The binder covered a surface made mostly of β-strands, along with a few loop residues and a stretch near the N-terminus, on a heat-shock protein from Candidatus Aerophobetes. That surface mixes aromatic and sulfur-containing side chains with polar and charged ones. The binder was a nanobody, and each variant was built on and compared with the best design up to that point, the current lead. All the complexes were computer models, so the contacts and binding outcomes are predictions rather than measurements.

Target sequence: MAKKKDKVMVFPTVCAYHDEKDENLIIEVELPGVKKKDLKLEMTDEGFCASGERADSIYQACYSFLHEITLDEAKAKFDSGLLTITVPFQKPAKPKEIIIE

Starting nanobody: DVQLVESGGGLVQAGGSLRLSCAASGFRFGVFSMYWGRQAPGKGREWVSGILRLGGITYYASSVKGRFTISRDNAKNTLYLQMNNLKPEDTALYYCATAIMGGQVSFYQKVYWGQGTQVTVSS

A model of the two together, with the target as the first chain:
């Protein structure tokens, strides 16, 4: 009798970049074949984890924010297997001239 | 340096219980999902269970569902696997794992594995 095969964990490609105006961090997670209803997203000011379950696999991606972000204005969009997260940066500090000794 | 150190394995009779621990360091533990995998003698490594960063969402292999419980304590940077009603087919080297990503550039997630803790279930 053949054993039932368990689902595998898949760690998908993630792309992270700044938008044109350097106002947002844009993160794209490829979740091919995951339906929106099977997508789970947990986010705080420290990072996020996305999880998408399919029949034979569970896709997971976690991302650690390195810059201060504005969590309350973060947005997530899921379309055709692509999760796009837009996270506004907090205002940058003023430039300062550093004295070289 | 990412370090994952498993403990709590041992020899147990069928029907018994064990609790595995994984001490984590070198990364922001509370940001990342954690996983247990296992490798039985002569077989490939398989995923056993997973838990998202906040602990509320879990996944289990069908062969362990209802018998194993994954949990985490983010204050102690520790991952757990409670294994009940153990069977001889649960005999394996058990590993904890995480997949880490962050920063400002595109990259692949990097999976880190511990060294493993042996679980042996006698009939």
């Amino acid at each position: 009798m053949a054993k039932k095969k368990d689902k595998v964990m898949v760690f998908p490609t993630v792309c992270a970049y700044h938008d044109e105006k350097d106002e947002n961090l844009i993160i794209e997670v490829e979740l091919p074949g995951v339906k929106k209803k099977d997508l789970k997203l947990e986010m705080t000011d420290e990072g996020f984890c996305a999880s998408g379950e399919r029949a034979d696999s569970i896709y997971q991606a976690c991302y650690s924010f390195l810059h201060e972000i504005t969590l309350d204005e973060a947005k997530a969009k899921f379309d055709s297997g692509l999760l796009t997260i837009t996270v506004p940066f907090q205002k940058p500090a003023k430039p300062k001239e550093i004295i070289i000794e | 340096d990412v370090q994952l150190v498993e403990s709590g394995g041992g020899l147990v009779q069928a029907g018994g219980s064990l609790r595995l621990s994984c001490a984590a360091s070198g990364f922001r533990f509370g940001v990342f999902s954690m996983y247990w995998g296992r490798q039985a003698p002569g077989k490939g490594r398989e995923w056993v269970s997973g838990i998202l960063r906040l602990g509320g969402i879990t996944y289990y292999a069908s062969s362990v569902k209802g018998r194993f419980t994954i949990s985490r304590d983010n204050a102690k940077n520790t991952l757990y696997l409670q294994m009940n009603n153990l069977k001889p087919e649960d005999t394996a080297l058990y590993y904890c794992a995480t997949a880490i990503m962050g920063g400002q550039v595109s990259f692949y997630q990097k999976v880190y594995w511990g060294q493993g803790t042996q679980v042996t279930v006698s009939s």

Numbering runs sequentially along each chain and follows no antibody scheme. Every swap was in the nanobody.

The first variant was Q109Y, in CDR3. The glutamine lay against target F11 and A61 and hydrogen bonded to the backbone of target P12 and Q60. The swap was predicted to diminish binding. No reliable bound arrangement emerged, but a likely reason is that a rigid tyrosine could not reproduce the bonds of a slim amide that both donates and accepts.

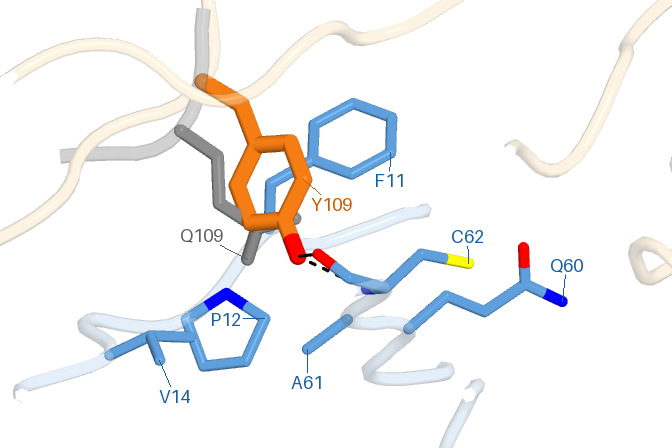
Q109Y beside target F11, P12, Q60 and A61, with the old side chain in gray, the new one in orange and target residues in blue. The close-ups each come from a single predicted structure, whose polar contacts are dashed; some don't hold up in repeat predictions, and the text doesn't count them.

R28Y replaced a CDR1 arginine that formed a salt bridge with target E46 and hydrogen bonds to target S64 and the F65 backbone. It was predicted to be deleterious. The tyrosine's placement was uncertain, leaving open whether the lost polar contacts or a poorly fitting ring mattered more.

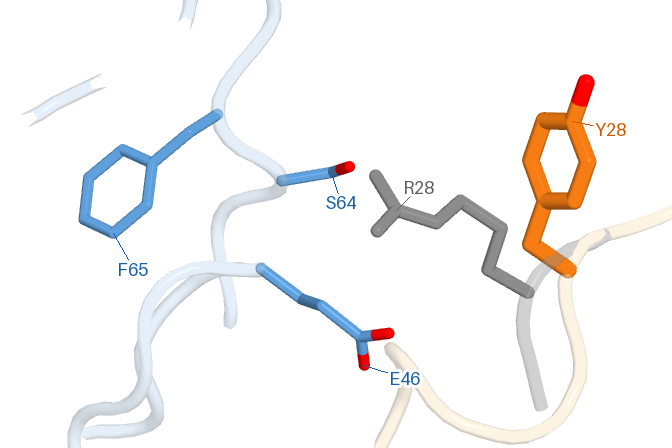
R28Y near target E46, S64 and F65.

The next variant combined Y35K in CDR1 with V105L and S106G in CDR3. Y35 rested on target M9, F11 and Q60, also hydrogen bonding to Q60, while V105 only grazed target A16 and S106 grazed target V14, C15 and A16. Together the swaps were predicted to diminish binding. The complex could not be modelled with confidence. Putting a charge against nonpolar side chains is a plausible cause, though it was not isolated.

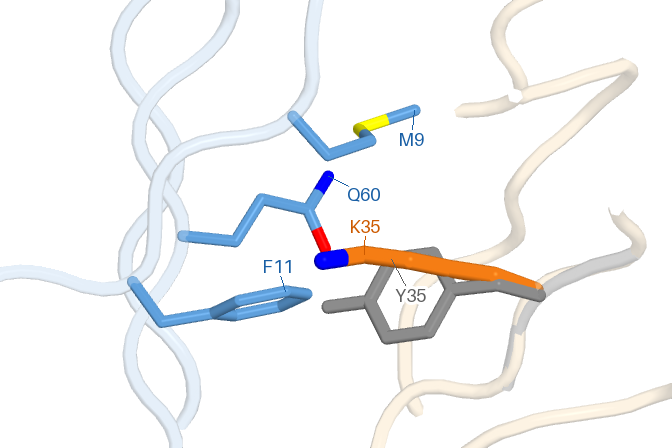
Y35K with target M9, F11 and Q60, the variant overlaid on the lead's pose.

L52A and G103V came as a pair. In CDR2, L52 leaned on target E42 and S51, and in CDR3 the G103 backbone hydrogen bonded to target Y63. The pair was predicted to be deleterious. Without a dependable pose, lost leucine packing could not be told apart from a disturbed CDR3 loop.

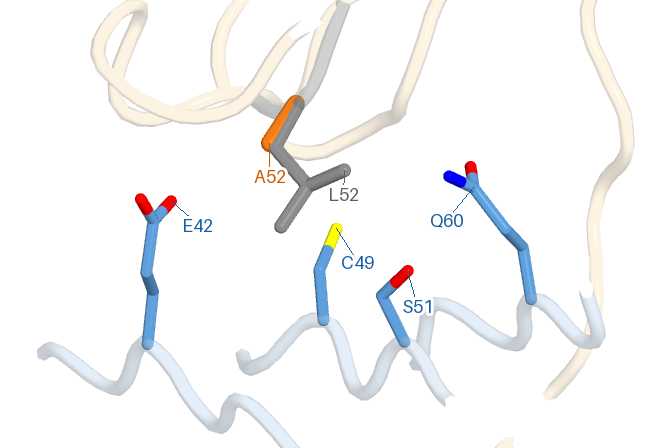
L52A with target E42, C49, S51 and Q60, the variant overlaid on the lead's pose.

Another variant joined R53G in CDR2 to Y108P in CDR3. R53 hydrogen bonded to target T44 and lay across T44, F48 and C49, whereas Y108 just brushed target T13. This combination was predicted to boost binding and became the current lead. G53 skimmed target C49 and P108 still brushed T13. Nanobody L52 now packed against target C49, and both it and nanobody Y59 stopped packing on target S51. Removing the long arginine may have let CDR2 settle differently, or proline may have stiffened CDR3.

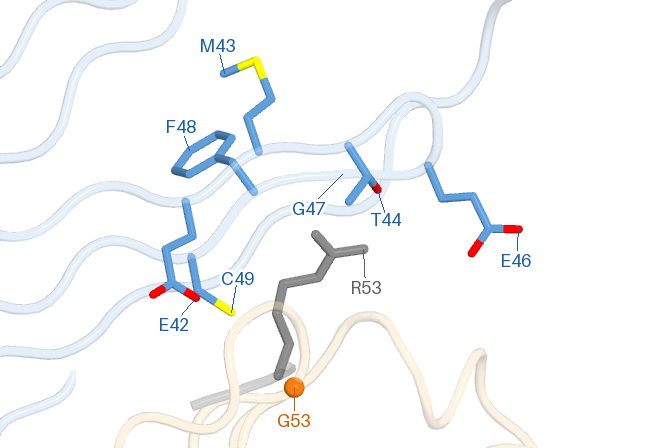
R53G near target T44, F48 and C49.

On that background came G53N, Y59P and F107L. G53 had its light contact with target C49, Y59 in CDR2 hydrogen bonded to target S51 and rested on I58, and F107 in CDR3 shared a backbone hydrogen bond with target V14. The set was predicted to diminish binding sharply, and it gave no trustworthy pose. Proline lacks a backbone NH and often disrupts strands, which makes Y59P one suspect.

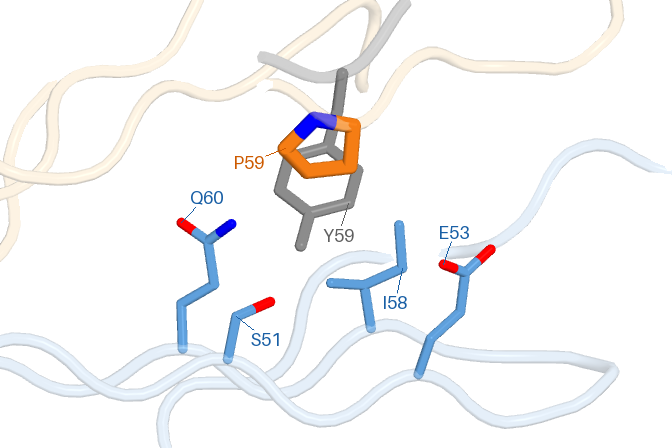
Y59P near target S51, I58 and Q60.

Y59D changed that tyrosine alone, at its contacts with target S51 and I58. It was predicted to be strongly deleterious. The new contacts were unresolved, but a short, charged aspartate would probably be a poor substitute for a ring covering an isoleucine.

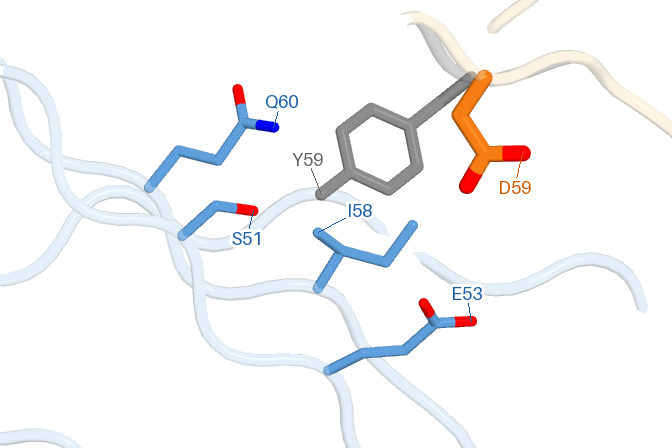
Y59D with target S51, E53 and I58, the variant overlaid on the lead's pose.

V111A trimmed a CDR3 valine that sat against target F11. This swap was predicted to diminish binding greatly. Although the model settled on no clear pose, the result suggests that F11 needed more nonpolar cover than a methyl group could give.

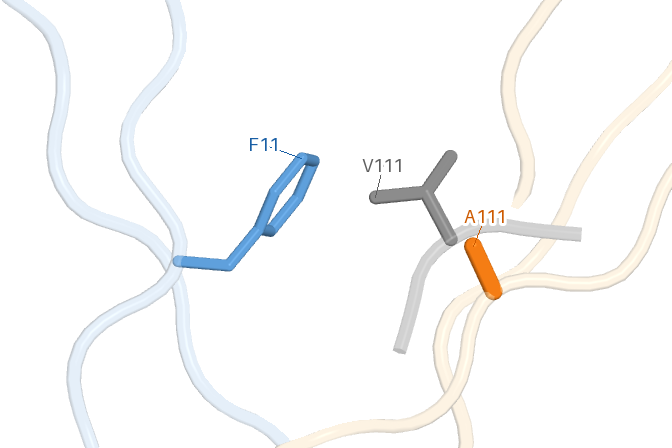
V111A beside target F11.

F107G removed the ring from the CDR3 residue whose backbone bonded to that of target V14. It was predicted to be beneficial and was carried forward in the current lead. Glycine kept the backbone bond. Elsewhere, nanobody F32 gained packing on target Y63, nanobody M101 gained a backbone bond with target S64, and nanobody Y59 traded its bond to target S51 for one to the K7 backbone. The ring was apparently dispensable, and a more flexible loop may have seated better along the target.

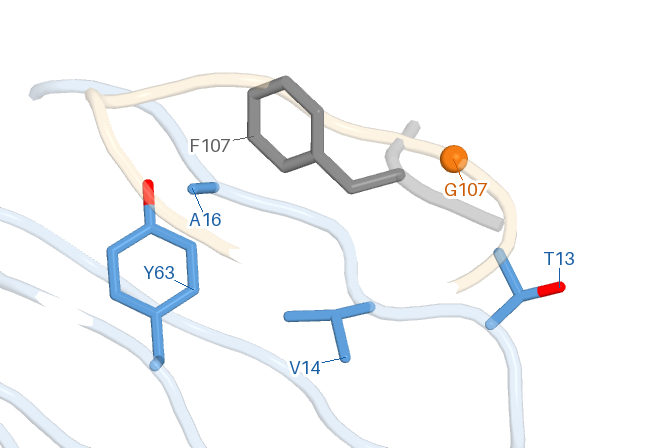
F107G near target T13, V14, A16 and Y63.

F32V, S33Y and S106I were tried together. In CDR1, F32 covered target C62, Y63 and S64, and S33 lay just within reach of target C49, Q60 and C62. S106 touched target C15 and hydrogen bonded to the A16 backbone. The trio was predicted to be highly deleterious. No convincing complex resulted, and a lost ring, crowding at position 33 or a lost hydroxyl could each have contributed.

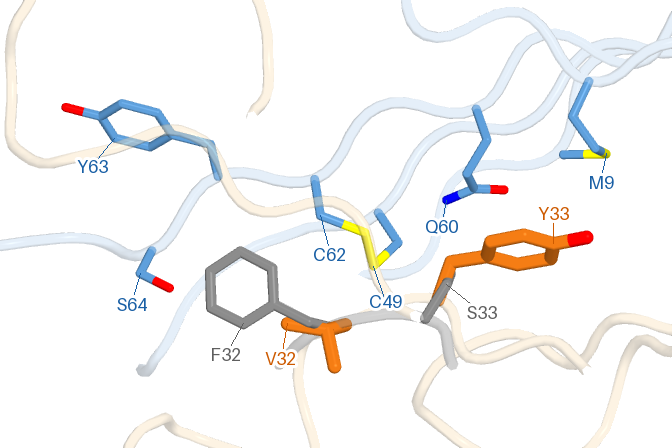
S33Y and F32V with target C49, Q60, C62, Y63 and S64.

G102E and Q104G both fell in CDR3. G102 hardly met target Y63 and S64, while Q104 packed against target H18, L66 and H67, bonding to H18 and, through its backbone, to target Y63. The pair was predicted to be neutral, so the lead stayed. E102 remained peripheral, G104 kept the backbone bond, and nanobody S33 gained a hydrogen bond to target Q60. The glutamine side chain seemed to contribute little, unless the other changes offset its loss.

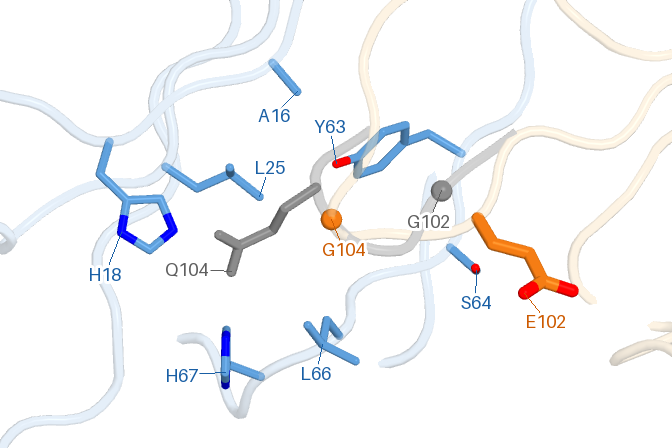
Q104G and G102E near target H18, Y63, S64, L66 and H67.

Y35R replaced the tyrosine that lay on target M9, F11 and Q60 and hydrogen bonded to Q60. It was predicted to diminish binding severely. Arginine kept the F11 contact and the Q60 bond but no longer packed on M9 or Q60. Nanobody W47 also lost target F11, and nanobody Y59 lost its bond to target K7. Consistent with the lysine-containing variant, this largely nonpolar patch seemed to prefer a ring to a flexible cation.

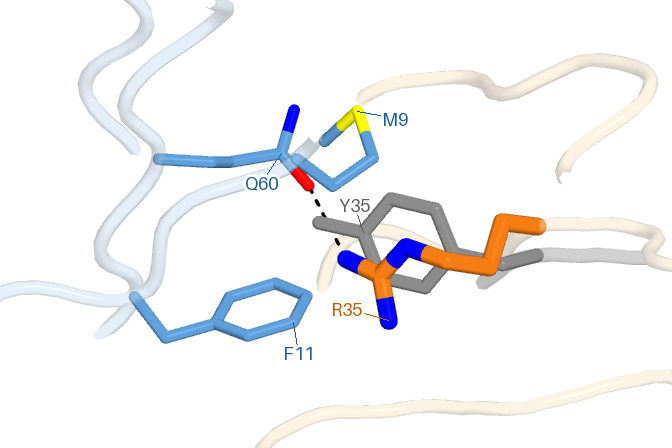
Y35R with target M9, F11 and Q60.

G103F added a ring to a glycine whose backbone bonded to that of target S64. The effect was predicted to be neutral, and the swap was not kept. F103 made no lasting target contact, nanobody M101 lost its backbone bond with target S64, and nanobody Q104 let go of target H18. The contacts do not explain why those losses cost so little.

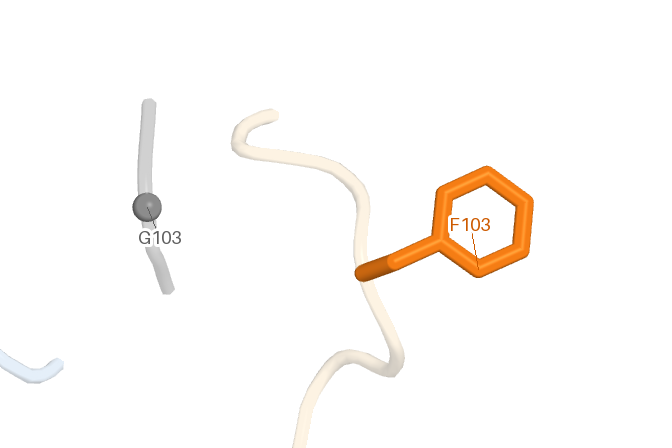
G103F, with the lead overlaid on the variant's pose and no target residue near enough to draw.

S33H enlarged the serine that lightly touched target C49, Q60 and C62. This was predicted to be strongly deleterious. Histidine packed against those residues and hydrogen bonded to Q60, but nanobody L52 came away from target E42 and C49, and nanobody Y59 lost its bond to target K7. The bulkier side chain probably gained its contacts by displacing its neighbours.

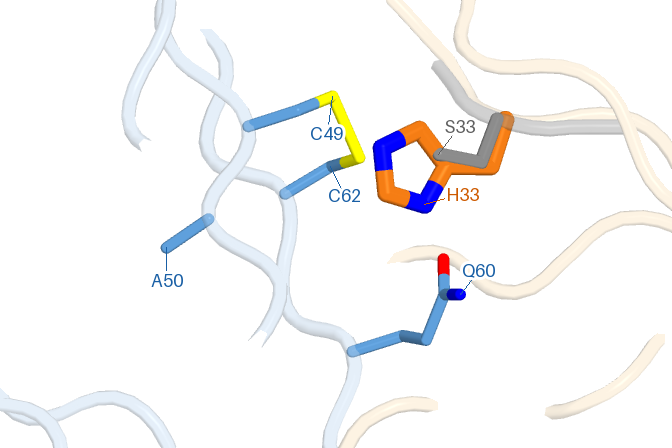
S33H among target C49, Q60 and C62.

R28E was paired with Y59N. In the current lead, R28 hydrogen bonded to target S64 and the F65 backbone, while Y59 bonded to the target K7 backbone and rested on M9 and I58. The variant was predicted to diminish binding. E28 held no steady contact, and N59 only skirted target C49, Q60 and C62. The pose shifted, with nanobody S33 and Y35 bonding to the target C62 backbone and nanobody V31 and F32 losing packing. Repulsion from target E46, loss of the tyrosine anchor, or both may have been responsible.

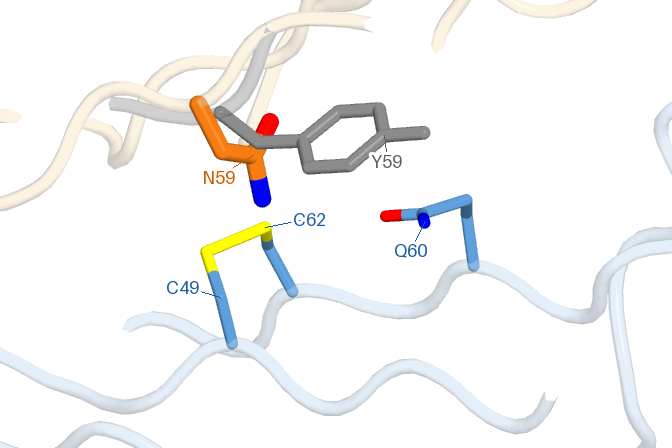
Y59N with target C49, Q60 and C62, the lead overlaid on the variant's pose.

V105G removed a side chain that made only glancing contact with target V14, A16 and Y63. It was predicted to be neutral, leaving the lead in place. Glycine made the same faint contacts, although nanobody L52 lost target E42 and nanobody G103 lost its bond with target S64. The valine probably bore little load.

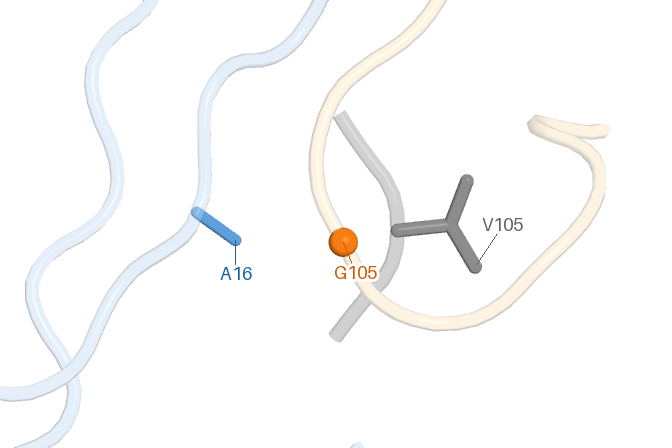
V105G near target A16.

L54G, Y59N and V105L formed the next set. L54 in CDR2 lay against target E42 and T44, its backbone bonding to E42. Y59 engaged target K7, M9 and I58, and V105 grazed target V14, A16 and Y63. The set was predicted to be deleterious. The nanobody took a different pose, with G54 faintly touching target E46, N59 brushing target C49, Q60 and C62, and L105 against target L66. Shrinking both CDR2 side chains may have removed the packing that held the earlier orientation.

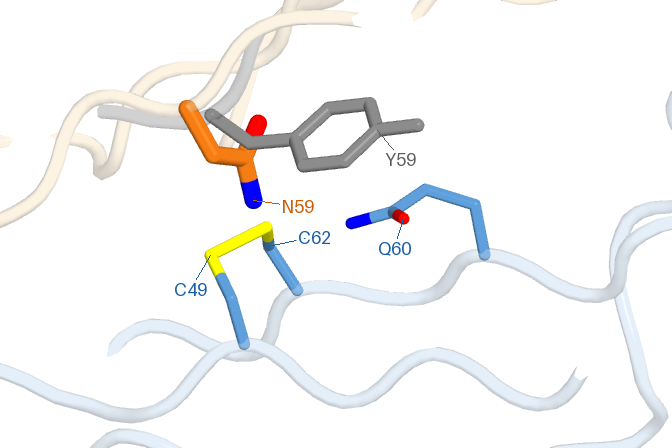
Y59N near target C49, Q60 and C62, with the lead superimposed on this variant's pose.

R28L and V31I in CDR1 were combined with Q104G. R28 bonded to target S64 and F65, V31 sat on target E46 and S64, and Q104 contacted target H18, Y63, L66 and H67. These swaps were predicted to boost binding, making this the current lead. L28 only brushed target E46 and S64, I31 packed on both, and G104 kept its backbone bond to target Y63. Nanobody S33, G55 and M101 gained hydrogen bonds to target Q60, E42 and S64 respectively, while nanobody Y35 and L52 lost some packing. The larger isoleucine may have fitted more snugly, but no swap can be credited alone.

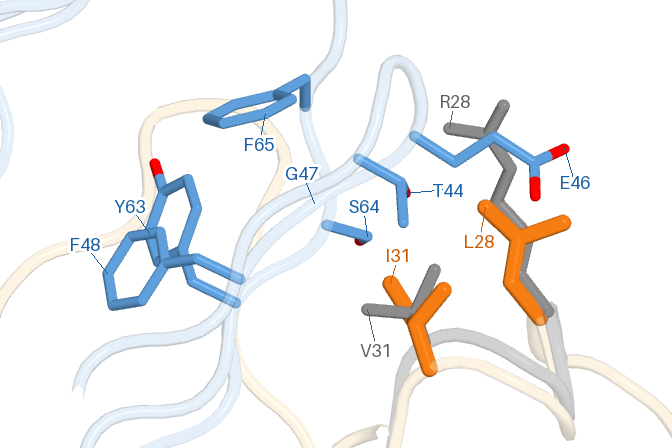
V31I and R28L with target E46, S64 and F65.

F32I replaced the CDR1 ring that spanned target C62, Y63 and S64. It was predicted to diminish binding by a wide margin. I32 scarcely reached target C49 and C62. Nanobody I31 moved from target E46 to F48, and nanobody G55 and M101 lost their newly gained bonds, though nanobody Q109 picked up one to the target C62 backbone. As the valine-containing variant had also suggested, a branched side chain probably could not replace a broad, flat ring here.

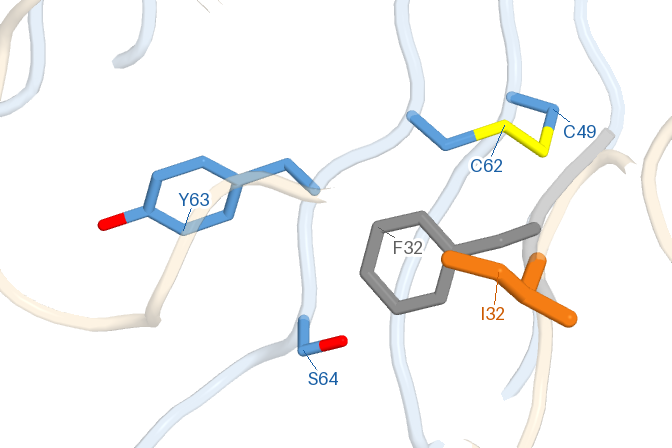
F32I near target C49, C62, Y63 and S64.

The best design overall carried R28L, V31I, R53G, Q104G, F107G and Y108P, and was predicted to bind far better than the start, with a confidently modelled interface.

Final sequence: DVQLVESGGGLVQAGGSLRLSCAASGFLFGIFSMYWGRQAPGKGREWVSGILGLGGITYYASSVKGRFTISRDNAKNTLYLQMNNLKPEDTALYYCATAIMGGGVSGPQKVYWGQGTQVTVSS

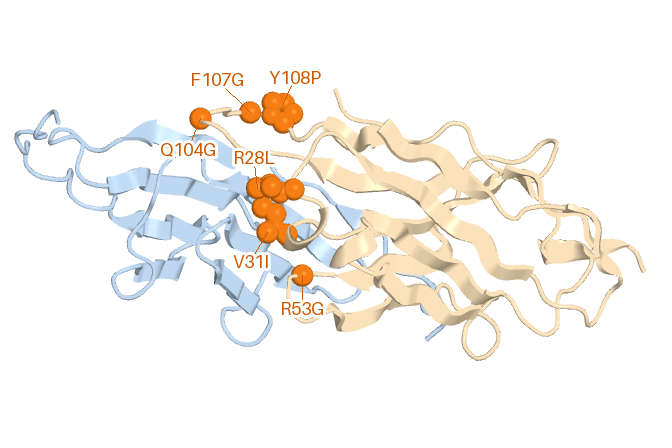
The whole final complex, with the target in pale blue, the nanobody in pale orange and the side chains that differ from the start as orange spheres.

Taken together, the predictions favored nonpolar cover for target M9 and F11, supplied by nanobody Y35, W47, Y59, A99 and V111. Single swaps supported aromatic rings at nanobody positions 35 and 59, valine over alanine at 111, and phenylalanine at 32 across target C62, Y63 and S64. They also favored a small serine at 33 beside target Q60, and glutamine at 109 to bond with the backbone of target P12 and Q60.

Much of the remaining modelled interface ran through the nanobody's backbone: L54 and G55 bonded to target E42, and CDR3 bonded to target V14, Y63 and S64. Glycine was favored at nanobody position 107, while glycines at 53 and 104, proline at 108 and aliphatic residues at 28 and 31 were favored only as parts of combinations. The predictions argued against a positive charge at 35, bulk at 33, tyrosine at 28 or 109, and smaller side chains at 32, 59 or 111.